Walking Through Mutations in a Nanobody Against a Bacterial Reductase

The surface covered here belongs to the bacterial enzyme NADPH-dependent 7-cyano-7-deazaguanine reductase, and it mixes greasy and charged ground. Strands supply flat, nonpolar patches, a helix offers positive charge, and a nearby loop adds a negative one. The binder is a nanobody, a single antibody domain that reaches its target mainly through three loops, CDR1 to CDR3. Every structure and every outcome below was computed, not measured, and any of them may be mistaken.

Target sequence: MDKDTLNKIKSLKLEYKSYPQKELLVAIPNPYPGREYEEEVITSEFTTLCPLNPGQPDFATLAIKYVPDKKLLELKSLKFYLTSYRTVEIFFEEATNRVLDDLVAVVKPKRMEIAAEWNIRGGMGTLIRATYSK

Starting nanobody: QVQLQESGGGLVQPGGSLRLSCSASGSSIENIQAGWYRQALGKQRELVANIDSDDIDAYIDSVKGRFTISRDNAKNMVYLQMNSLKPEDTAVYFCNAIEVRRGRYDPGGAYWGQGTQVTVSS

Predicted starting complex, target first:
Amino acid sequence: MDKDTLNKIKSLKLEYKSYPQKELLVAIPNPYPGREYEEEVITSEFTTLCPLNPGQPDFATLAIKYVPDKKLLELKSLKFYLTSYRTVEIFFEEATNRVLDDLVAVVKPKRMEIAAEWNIRGGMGTLIRATYSK
Amino acid sequence: QVQLQESGGGLVQPGGSLRLSCSASGSSIENIQAGWYRQALGKQRELVANIDSDDIDAYIDSVKGRFTISRDNAKNMVYLQMNSLKPEDTAVYFCNAIEVRRGRYDPGGAYWGQGTQVTVSS
């Protein structure tokens, strides 16, 4: 990991906005680029605001599963990025797909899946799986 | 089930301060996300501030720099320090907790207190 990347990670700052802050994301080199392996990062603290009722939080468990190519997700910057959704009014489907798109753009994996298990509304639970393959 | 009870509301002059408290019972707040929402008469309830299990806080623009959310895990308490209060801050303030899911197929839940009135008027 070069010095500029390390300095970015150390200096991360979250500013709360009406949109998620993909510029916070940092990718780091994969030390095993010739080895095919799968990594899964799981968080149960992903929250957003309902666009139809912003006085009501939406929340999900995200499972981020990917086969790295040259780069890995750096976990502190991932935490800050996901936290930036907390003040964003966004539907379940857009939030899940935007996380996929932003992570793919930064990490450029061989494959990635975001599985989001969203809170129950109207007696219905919503599970969304968004996928990417090269 | 998490049970929430707010206190600290009242009548205050513009420019004044209040500290709201939220007492949680039934579960430790150590692993929950907590928040404060408010509802003015005739308006939709809106987010004011929230804080996660790592003490990362967020605020809506209209309260940034004036309000501070915090928590005390040992006392199972969540606080909202409100400074430089304005008449537009007049509302019922609700404490909220989002109990994080305990497994992949347990979605958790959201819990609310009964609210405490804050009135900013001369």
């Amino acid at each position: 990991m070069d010095k500029d990347t390390l300095n970015k990670i150390k200096s991360l700052k979250l500013e709360y906005k009406s949109y998620p802050q993909k510029e916070l994301l940092v990718a780091i080199p994969n030390p095993y680029p010739g080895r095919e392996y799968e990594e899964e990062v799981i968080t149960s603290e992903f929250t957003t605001l309902c666009p139809l009722n912003p006085g009501q939080p939406d929340f999900a468990t995200l499972a981020i599963k990917y086969v790295p190519d040259k780069k890995l997700l750096e976990l502190k910057s991932l935490k800050f990025y996901l936290t930036s959704y907390r003040t964003v009014e966004i539907f379940f489907e857009e939030a899940t797909n935007r996380v996929l798109d932003d992570l793919v753009a930064v990490v450029k994996p061989k494959r990635m899946e975001i599985a989001a298990e969203w809170n129950i509304r109207g007696g219905m639970g919503t599970l969304i799986r968004a996928t990417y393959s090269k | 089930q998490v049970q929430l009870q707010e206190s600290g509301g009242g009548l205050v002059q513009p420019g004044g301060s209040l500290r709201l408290s939220c007492s949680a019972s039934g579960s430790s707040i150590e692993n929950i996300q907590a928040g404060w929402y408010r509802q003015a008469l005739g308006k939709q309830r809106e987010l004011v501030a929230n804080i996660d299990s790592d003490d990362i806080d967020a605020y809506i623009d209209s309260v940034k720099g004036r309000f501070t959310i915090s928590r005390d895990n040992a006392k199972n308490m969540v606080y909202l320090q409100m400074n430089s209060l304005k008449p537009e801050d007049t509302a019922v303030y609700f404490c909220n907790a989002i109990e994080v899911r305990r497994g992949r197929y347990d979605p958790g839940g959201a819990y609310w207190g009964q609210g405490t009135q804050v009135t900013v008027s001369s």

Numbering runs sequentially along each chain and follows no antibody scheme. On the target, Lys79 and Arg86 sit on the helix, Thr47, Leu49, Pro57 and Phe59 on strands, and Tyr16, Ser44, Glu45 and Gly55 in loops. In the starting model, CDR2 of the binder faced the helix and Glu45, while CDR3 lay over Pro57, Phe59 and Ser44. Framework residue Arg45 of the binder bonded to the backbone of target Gly55. Each variant was compared with the incumbent, the best design up to that point.

Variant 1 carried three CDR2 mutations: Asp52→Asn, Ser53→Gln and Asp57→Ile. Asp52 had formed salt bridges with target Lys79 and Arg86, though close to the like charge of Glu45. Ser53 had hydrogen-bonded to Glu45, and the backbone of Asp57 to Tyr16. The variant was a poorer predicted binder, so the incumbent stayed. Asn52 made only faint contact with Lys79 and Thr83, Gln53 rested against Glu45 without a hydrogen bond, and Ile57 grazed Leu14. Uncharged asparagine cannot form salt bridges, which may have contributed, but the three effects cannot be separated.

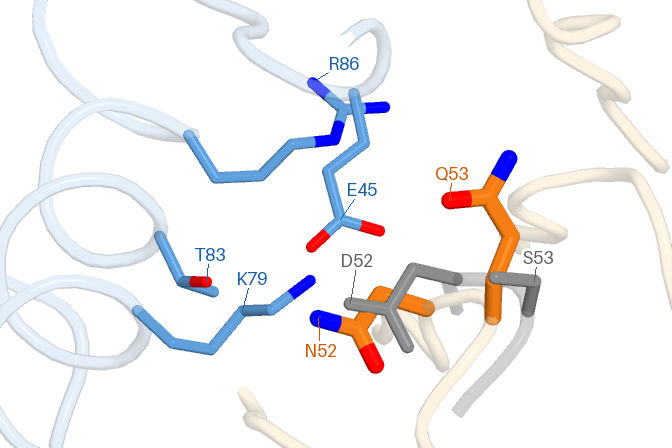
Asp52→Asn and Ser53→Gln near target Glu45, Lys79, Thr83 and Arg86, with old side chains in gray, new ones in orange and target residues in blue. Here and below, any dashes link polar atoms that lie close in one sampled model; some don't hold up in repeat predictions, and the text doesn't count them.

Variant 2 combined Asp54→Asn in CDR2 with Ile98→Pro and Arg104→Leu in CDR3. Asp54 had formed a salt bridge with target Lys79, Ile98 had packed against Pro57 and Phe59, and Arg104 had touched Glu117 lightly. The variant scored far below the incumbent, which was kept. The model gave no trustworthy placement of the binder, so there were no new contacts to compare. Two charged side chains facing opposite charges had been neutralized, a possible factor alongside the new proline.

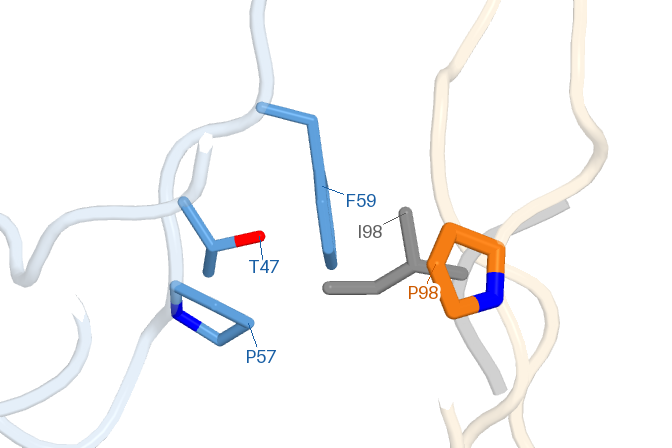
Ile98→Pro beside target Thr47, Pro57 and Phe59.

Variant 3 introduced Ser53→Arg and Ala58→Tyr in CDR2 and Val100→Arg in CDR3. Before the change, Ser53 hydrogen-bonded to target Glu45, Ala58 lay against Tyr16, and Val100 against Ser44. This combination was predicted to be strongly deleterious, and the incumbent remained. Again the binder could not be placed reliably. All three new side chains are much larger than the old ones, so crowding is a fair guess, but no contacts exist to test it.

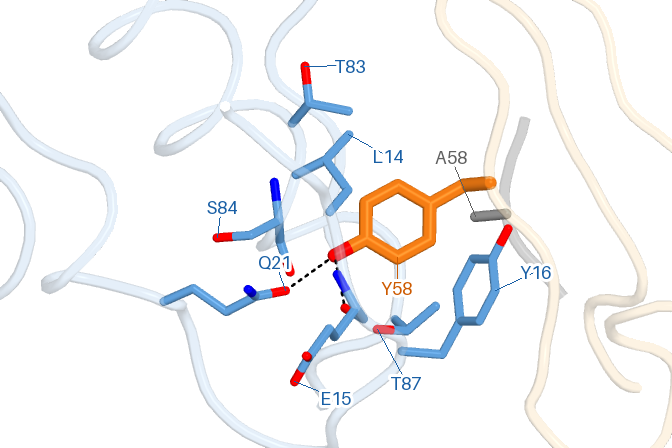
Ala58→Tyr near target Leu14, Glu15, Tyr16, Gln21, Thr83, Ser84 and Thr87.

Variant 4 made a single mutation, Ala58→Val, at the CDR2 position that rested on target Tyr16. It was predicted to be beneficial and became the new incumbent. Val58 kept Tyr16 and also reached Arg86. Elsewhere, the binder's Asn50 gained a hydrogen bond to Arg86, Ile98 touched Thr47 and Val100 met Phe59, while Leu47 let go of Leu49. The likely reason is modest extra nonpolar bulk, and because the mutation stood alone, the predicted gain belongs to it.

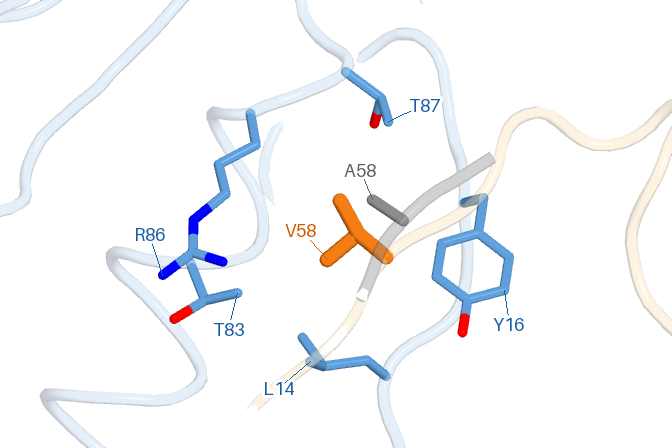
Ala58→Val near target Leu14, Tyr16, Thr83, Arg86 and Thr87.

Variant 5 placed Asp52→Ser and Tyr59→Arg in CDR2 and Gly109→Tyr in CDR3. Asp52 held its salt bridges to target Lys79 and Arg86, Tyr59 lay on Tyr16, and Gly109 barely met Phe59. The predicted effect was neutral, so the incumbent was not replaced. All three new residues made only light contact, and the backbone hydrogen bond from Ile56 to Arg86 vanished. In return, Gln33 packed against Arg86, and Ile60 and Asp61 against Tyr16. These gains may have offset the losses.

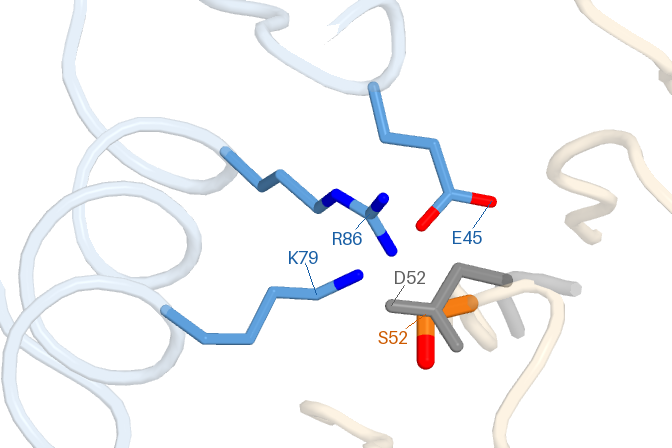
Asp52→Ser near target Glu45, Lys79 and Arg86.

Variant 6 tested Gln33→Ser alone, in CDR1. The glutamine side chain had hydrogen-bonded to the backbone of target Glu45. The modelled interaction became weaker, and the incumbent held. Ser33 bonded to Arg86 instead, but Asp52 lost its salt bridge with Arg86, as did Ile56 its backbone hydrogen bond there. Val58 shifted from Tyr16 to Leu14. Serine is shorter than glutamine, and probably could not fill the same space.

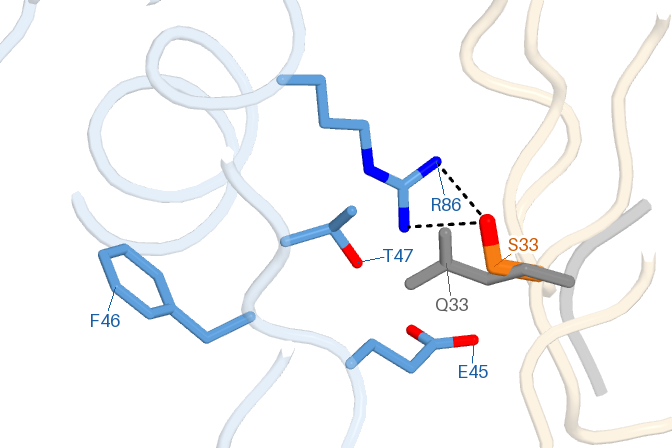
Gln33→Ser near target Glu45, Phe46, Thr47 and Arg86.

Variant 7 returned to position 58 with Val58→Phe alone, where valine touched target Tyr16 and Arg86. It scored far below the incumbent, which was retained. Phe58 actually covered more of the target, meeting Leu14, Tyr16, Thr83 and Arg86. However, Arg45 lost its packing on Gly55, and the backbone of Ile56 lost its hydrogen bond to Arg86. The ring was probably too bulky for its neighbors to stay in place.

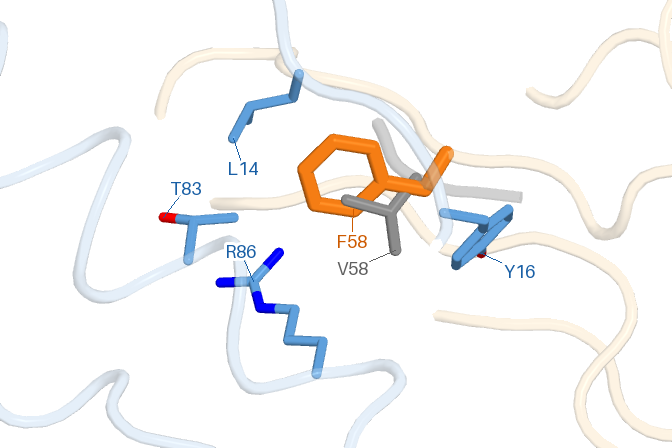
Val58→Phe near target Leu14, Tyr16, Thr83 and Arg86.

Variant 8 joined Ser53→Thr in CDR2 to Val100→Phe and Ala110→Val in CDR3. Ser53 hydrogen-bonded to target Glu45 through both backbone and side chain, Val100 packed against Ser44, Phe59 and Ala60, and Ala110 only brushed Pro57 and Phe59. The variant was a better predicted binder and became the incumbent. Thr53 kept a hydrogen bond to Glu45, Phe100 covered Ser44, Glu45 and Phe59, and Val110 now packed firmly against Pro57 and Phe59. Arg101 also gained a salt bridge with Glu117. Larger nonpolar side chains over a nonpolar patch fit the result, though the mutations' shares are unknown.

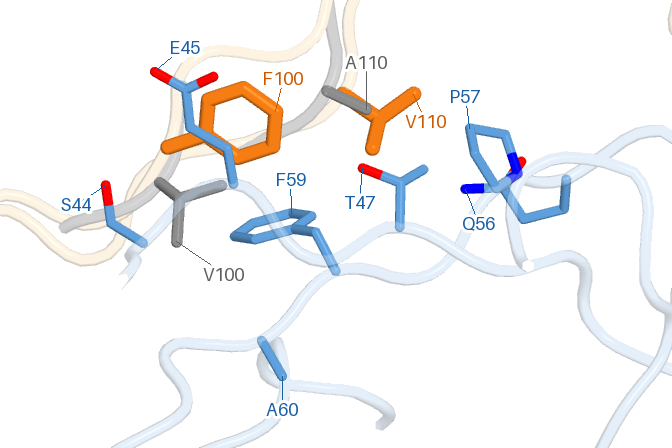
Val100→Phe and Ala110→Val near target Ser44, Glu45, Thr47, Gln56, Pro57, Phe59 and Ala60.

Variant 9 changed Asn50→Glu and Asp52→Gln in CDR2 and Phe100→Leu in CDR3. Asn50 had hydrogen-bonded to target Arg86, Asp52 had bridged Lys79 and Arg86, and Phe100 had covered Ser44, Glu45 and Phe59. The combination was predicted to be strongly deleterious, leaving the incumbent in place. Glu50 did form a salt bridge with Arg86, and Gln52 hydrogen-bonded to Lys79 and Thr83. Leu100, however, no longer reached Phe59, perhaps because it is smaller than phenylalanine. That alone does not explain so large a drop.

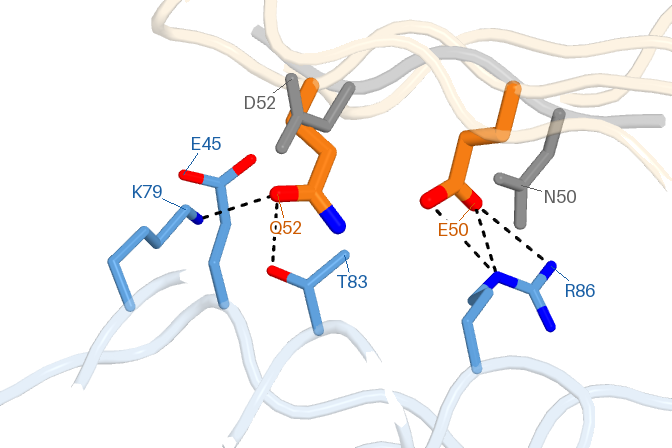
Asn50→Glu and Asp52→Gln near target Glu45, Lys79, Thr83 and Arg86.

Variant 10 spread four mutations over the loops: Gln33→Leu in CDR1, Ile56→Leu in CDR2, and Glu99→Lys and Arg102→Lys in CDR3. Gln33 hydrogen-bonded to target Thr47 and lay against Arg86. Ile56 packed on Lys79 and bonded to Arg86 through its backbone. Glu99 hardly met Phe59, and Arg102 had no lasting contact. The variant scored above the incumbent and replaced it. Leu33 packed against Thr47 and Arg86, while Leu56 spread over Lys79, Phe80 and Thr83 and kept its backbone bond. Lys99 and Lys102 changed little, and Thr53 lost its hydrogen bond to Glu45. The wider nonpolar contact may have helped, but no mutation was isolated.

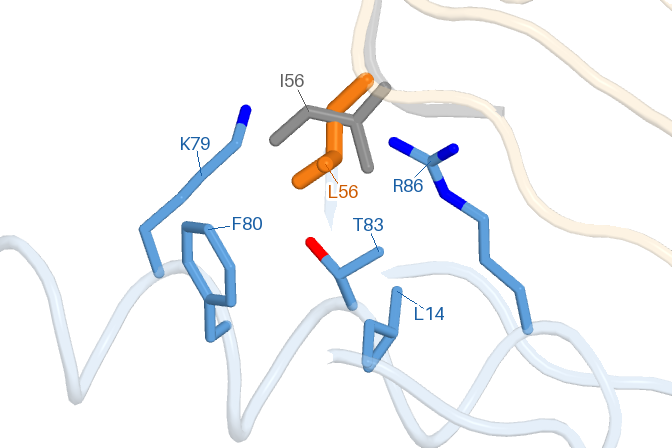
Ile56→Leu near target Leu14, Lys79, Phe80, Thr83 and Arg86.

Variant 11 combined Tyr59→Phe in CDR2 with Ile98→Ser, Phe100→Arg and Gly109→Pro in CDR3. Tyr59 lightly touched target Tyr16 and Thr87, Ile98 packed on Pro57 and Phe59, Phe100 covered Ser44, Glu45 and Phe59, and Gly109 grazed Phe59. The modelled interaction became much weaker, so the incumbent stood. Arg100 gained a salt bridge with Glu45 but left Ser44 and Phe59, and Ser98 lost Pro57. Polar replacements probably suited this nonpolar patch poorly, whatever the new charge pair offered.

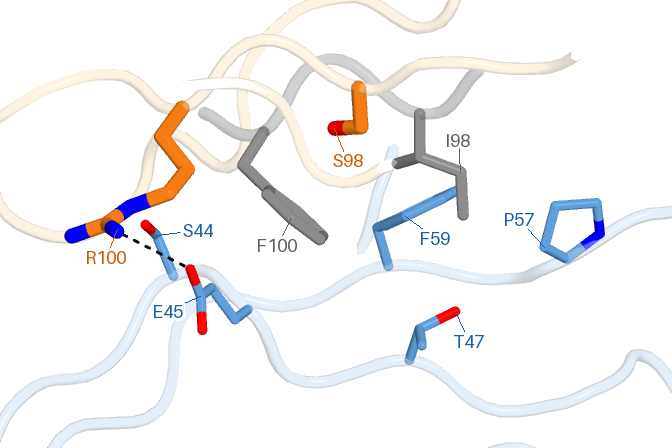
Ile98→Ser and Phe100→Arg near target Ser44, Glu45, Thr47, Pro57 and Phe59.

Variant 12 paired Ala34→Leu in CDR1 with Thr53→Ser in CDR2 and Arg101→Lys in CDR3. Ala34 had no steady contact and Thr53 little more than a touch on target Glu45. Arg101 packed against Glu117, formed a salt bridge with it, and hydrogen-bonded to the backbone of Trp118. The outcome was predicted to be level with the incumbent, which was kept. Lys101 still lay against Glu117 but lost both the salt bridge and the bond to Trp118. Retaining a positive charge near Glu117 may have limited the cost.

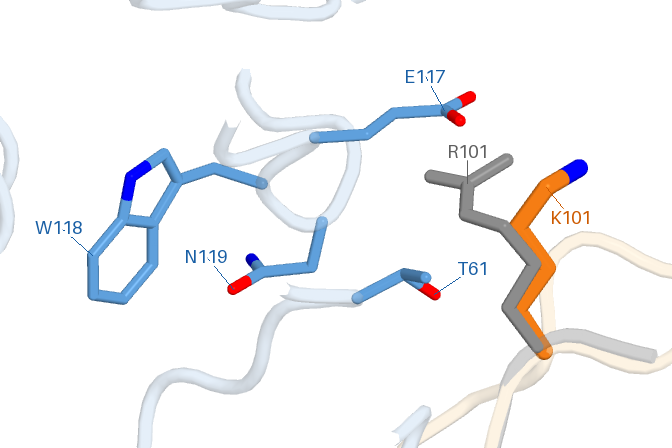
Arg101→Lys near target Thr61, Glu117, Trp118 and Asn119.

Variant 13 held Asn50→Ile and Asp52→Ser in CDR2, with Pro107→Val and Gly109→Leu in CDR3. Asn50 hydrogen-bonded to target Arg86, Asp52 bridged Lys79 and Arg86, and Pro107 and Gly109 made slight contact with Phe59. It was a far poorer predicted binder, and the incumbent survived. Ile50 packed against Arg86 but, having a nonpolar side chain, could not replace the hydrogen bond. Ser52 only skimmed Arg86, and Leu56 and Val58 also lost contacts there. The weakened hold on Arg86 is a plausible cause.

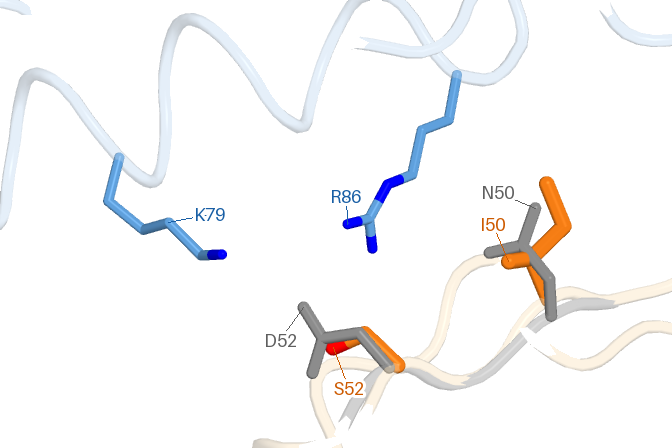
Asn50→Ile and Asp52→Ser near target Lys79 and Arg86.

Variant 14 brought together Leu33→Lys in CDR1 and Phe100→Ile and Arg101→Tyr in CDR3. Leu33 packed on target Thr47 and Arg86, Phe100 on Ser44, Glu45 and Phe59, and Arg101 held Glu117 and the backbone of Trp118. The prediction was strongly deleterious, with no change of incumbent. Lys33 hydrogen-bonded to Thr47 and to the backbone of Glu45, and Tyr101 to Glu117, yet Ile100 kept only Glu45. New polar contacts evidently did not compensate in the model, and the loss of the aromatic ring may be part of the reason.

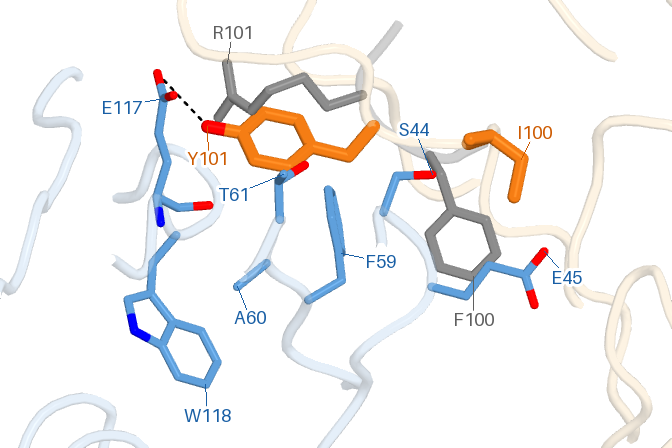
Phe100→Ile and Arg101→Tyr near target Ser44, Glu45, Phe59, Ala60, Thr61, Glu117 and Trp118.

Variant 15 had Asn50→Leu and Val58→Thr in CDR2 and Lys99→Val and Gly108→Asn in CDR3. Asn50 hydrogen-bonded to target Arg86, Val58 packed against the same residue, and Lys99 and Gly108 barely met Phe59. This variant scored far below the incumbent, which carried on. Leu50 touched Arg86 without a hydrogen bond, Thr58 moved to Tyr16, and Asn108 packed on Phe59. Leu56 lost its backbone bond to Arg86, and Phe100 lost Phe59. Nonpolar leucine cannot replace asparagine's hydrogen bond, one likely contributor among several.

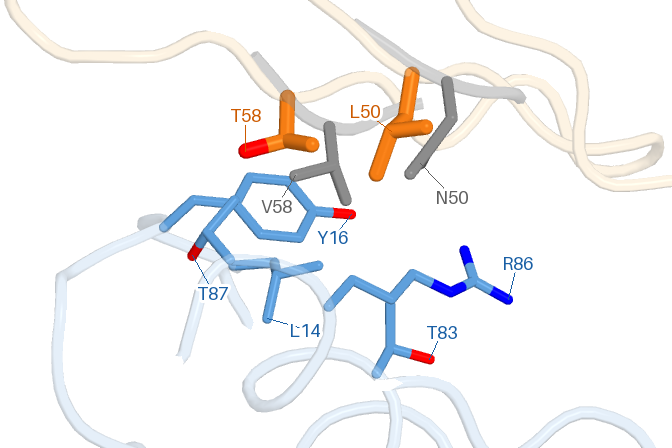
Asn50→Leu and Val58→Thr near target Leu14, Tyr16, Thr83, Arg86 and Thr87.

Variant 16 mutated Tyr59→Leu in CDR2 and Ile98→Leu and Pro107→Tyr in CDR3. Tyr59 made light contact with target Tyr16 and Thr87, Ile98 packed on Pro57 and Phe59, and Pro107 only grazed Phe59. The combination was predicted to be much worse, and the incumbent was unchanged. Leu98 kept both of its partners, and the other two replacements still made slight contact. Farther off, Tyr37 lost Pro57, Phe100 lost Phe59 and Arg101 lost its packing on Glu117. The contacts do not show what set off these losses.

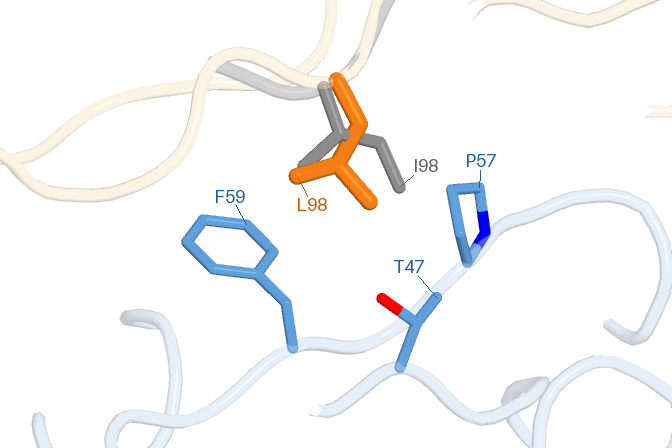
Ile98→Leu near target Thr47, Pro57 and Phe59.

Variant 17 put Asp52→Gln in CDR2 alongside Arg101→Leu, Pro107→Val and Gly109→Ile in CDR3. Asp52 bridged target Lys79 and Arg86, Arg101 held Glu117 and the backbone of Trp118, and Pro107 and Gly109 lay at the edge of Phe59. The modelled interaction was far weaker, so the incumbent stayed. Gln52 hydrogen-bonded to Glu45 and Arg86, Val107 packed on Phe59, and Leu101 had only a glancing contact with Ser44. Leucine has no charge to pair with Glu117, which may have mattered, as may the lost charge at position 52.

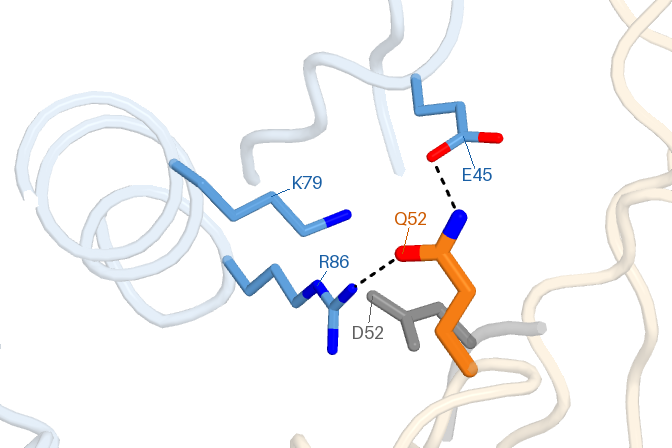
Asp52→Gln near target Glu45, Lys79 and Arg86.

Variant 18 joined Asp52→Trp in CDR2 to Ile98→Tyr, Lys99→Ile and Phe100→Asn in CDR3. Asp52 bridged target Lys79 and Arg86, Ile98 packed on Pro57 and Phe59, Lys99 was marginal, and Phe100 covered Ser44, Glu45 and Phe59. It was a far poorer predicted binder, and the incumbent was retained. The nanobody had moved to a different pose: Trp52 lay against Thr47, Leu49, Pro57 and Arg86, Tyr98 met Gln56, Pro57 and Arg121, and Asn100 had no steady contact. Bulky tryptophan in place of a small, charged residue may have favored the shift, but the other mutations could have done so too.

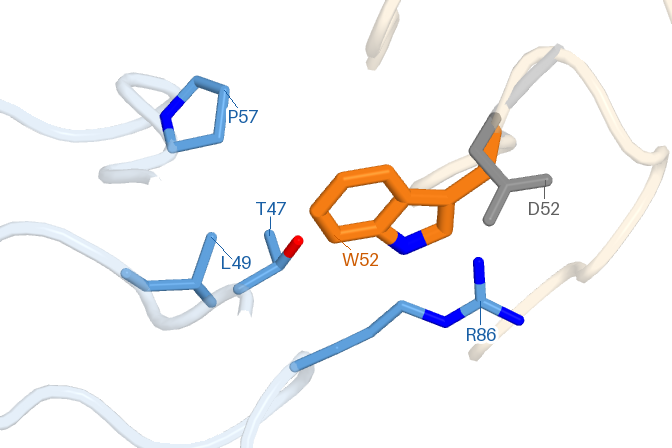
Asp52→Trp near target Thr47, Leu49, Pro57 and Arg86, with the old binder laid onto the new pose.

The overall best design was therefore variant 10, which carried Ala58→Val from variant 4, Ser53→Thr, Val100→Phe and Ala110→Val from variant 8, and its own Gln33→Leu, Ile56→Leu, Glu99→Lys and Arg102→Lys. It was predicted to bind far better than the starting nanobody.

Final nanobody: QVQLQESGGGLVQPGGSLRLSCSASGSSIENILAGWYRQALGKQRELVANIDTDDLDVYIDSVKGRFTISRDNAKNMVYLQMNSLKPEDTAVYFCNAIKFRKGRYDPGGVYWGQGTQVTVSS

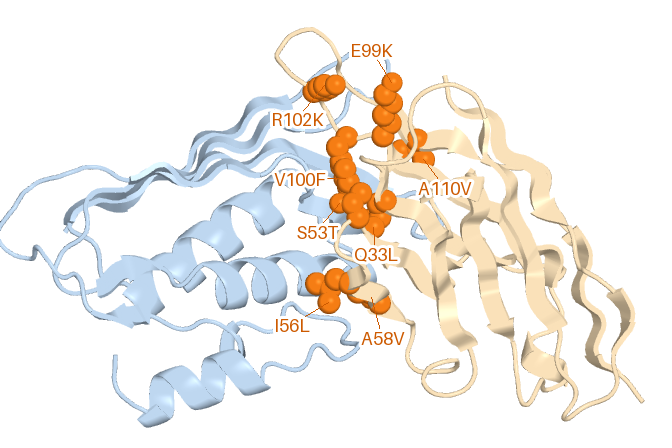
The whole final complex, with the target in pale blue, the binder in pale orange and the side chains that differ from the start as orange spheres.

What does this target want from a binder? The predictions favor a medium-sized nonpolar side chain at position 58, beside Tyr16 and Arg86. This is the firmest lesson, since valine beat alanine and phenylalanine failed, each tested alone. At position 33, serine was worse than glutamine on its own, while leucine appeared in a successful combination and lysine in a failed one.

The remaining lessons rest on mutations made together. Over Pro57, Phe59 and Ser44, the predictions favor isoleucine at 98, phenylalanine at 100 and valine at 110. Every replacement tried at 98, and every one tried for Phe100, came in a variant that fell far behind. Facing the helix, leucine at 56 suits the stretch from Lys79 to Thr83, and asparagine at 50 suits Arg86. Aspartate at 52 looks preferable opposite Lys79 and Arg86, although serine there was once neutral. Near Glu117, a positive side chain at 101 seems useful: lysine was tolerated, whereas tyrosine and leucine sat in failed variants.

What to avoid, on these predictions, is a large ring at 58, polar or charged residues at 98 and 100, and trading Asn50 for a nonpolar side chain. Nor should a new salt bridge or hydrogen bond be taken as proof of improvement, because several variants gained one and still scored far below the incumbent.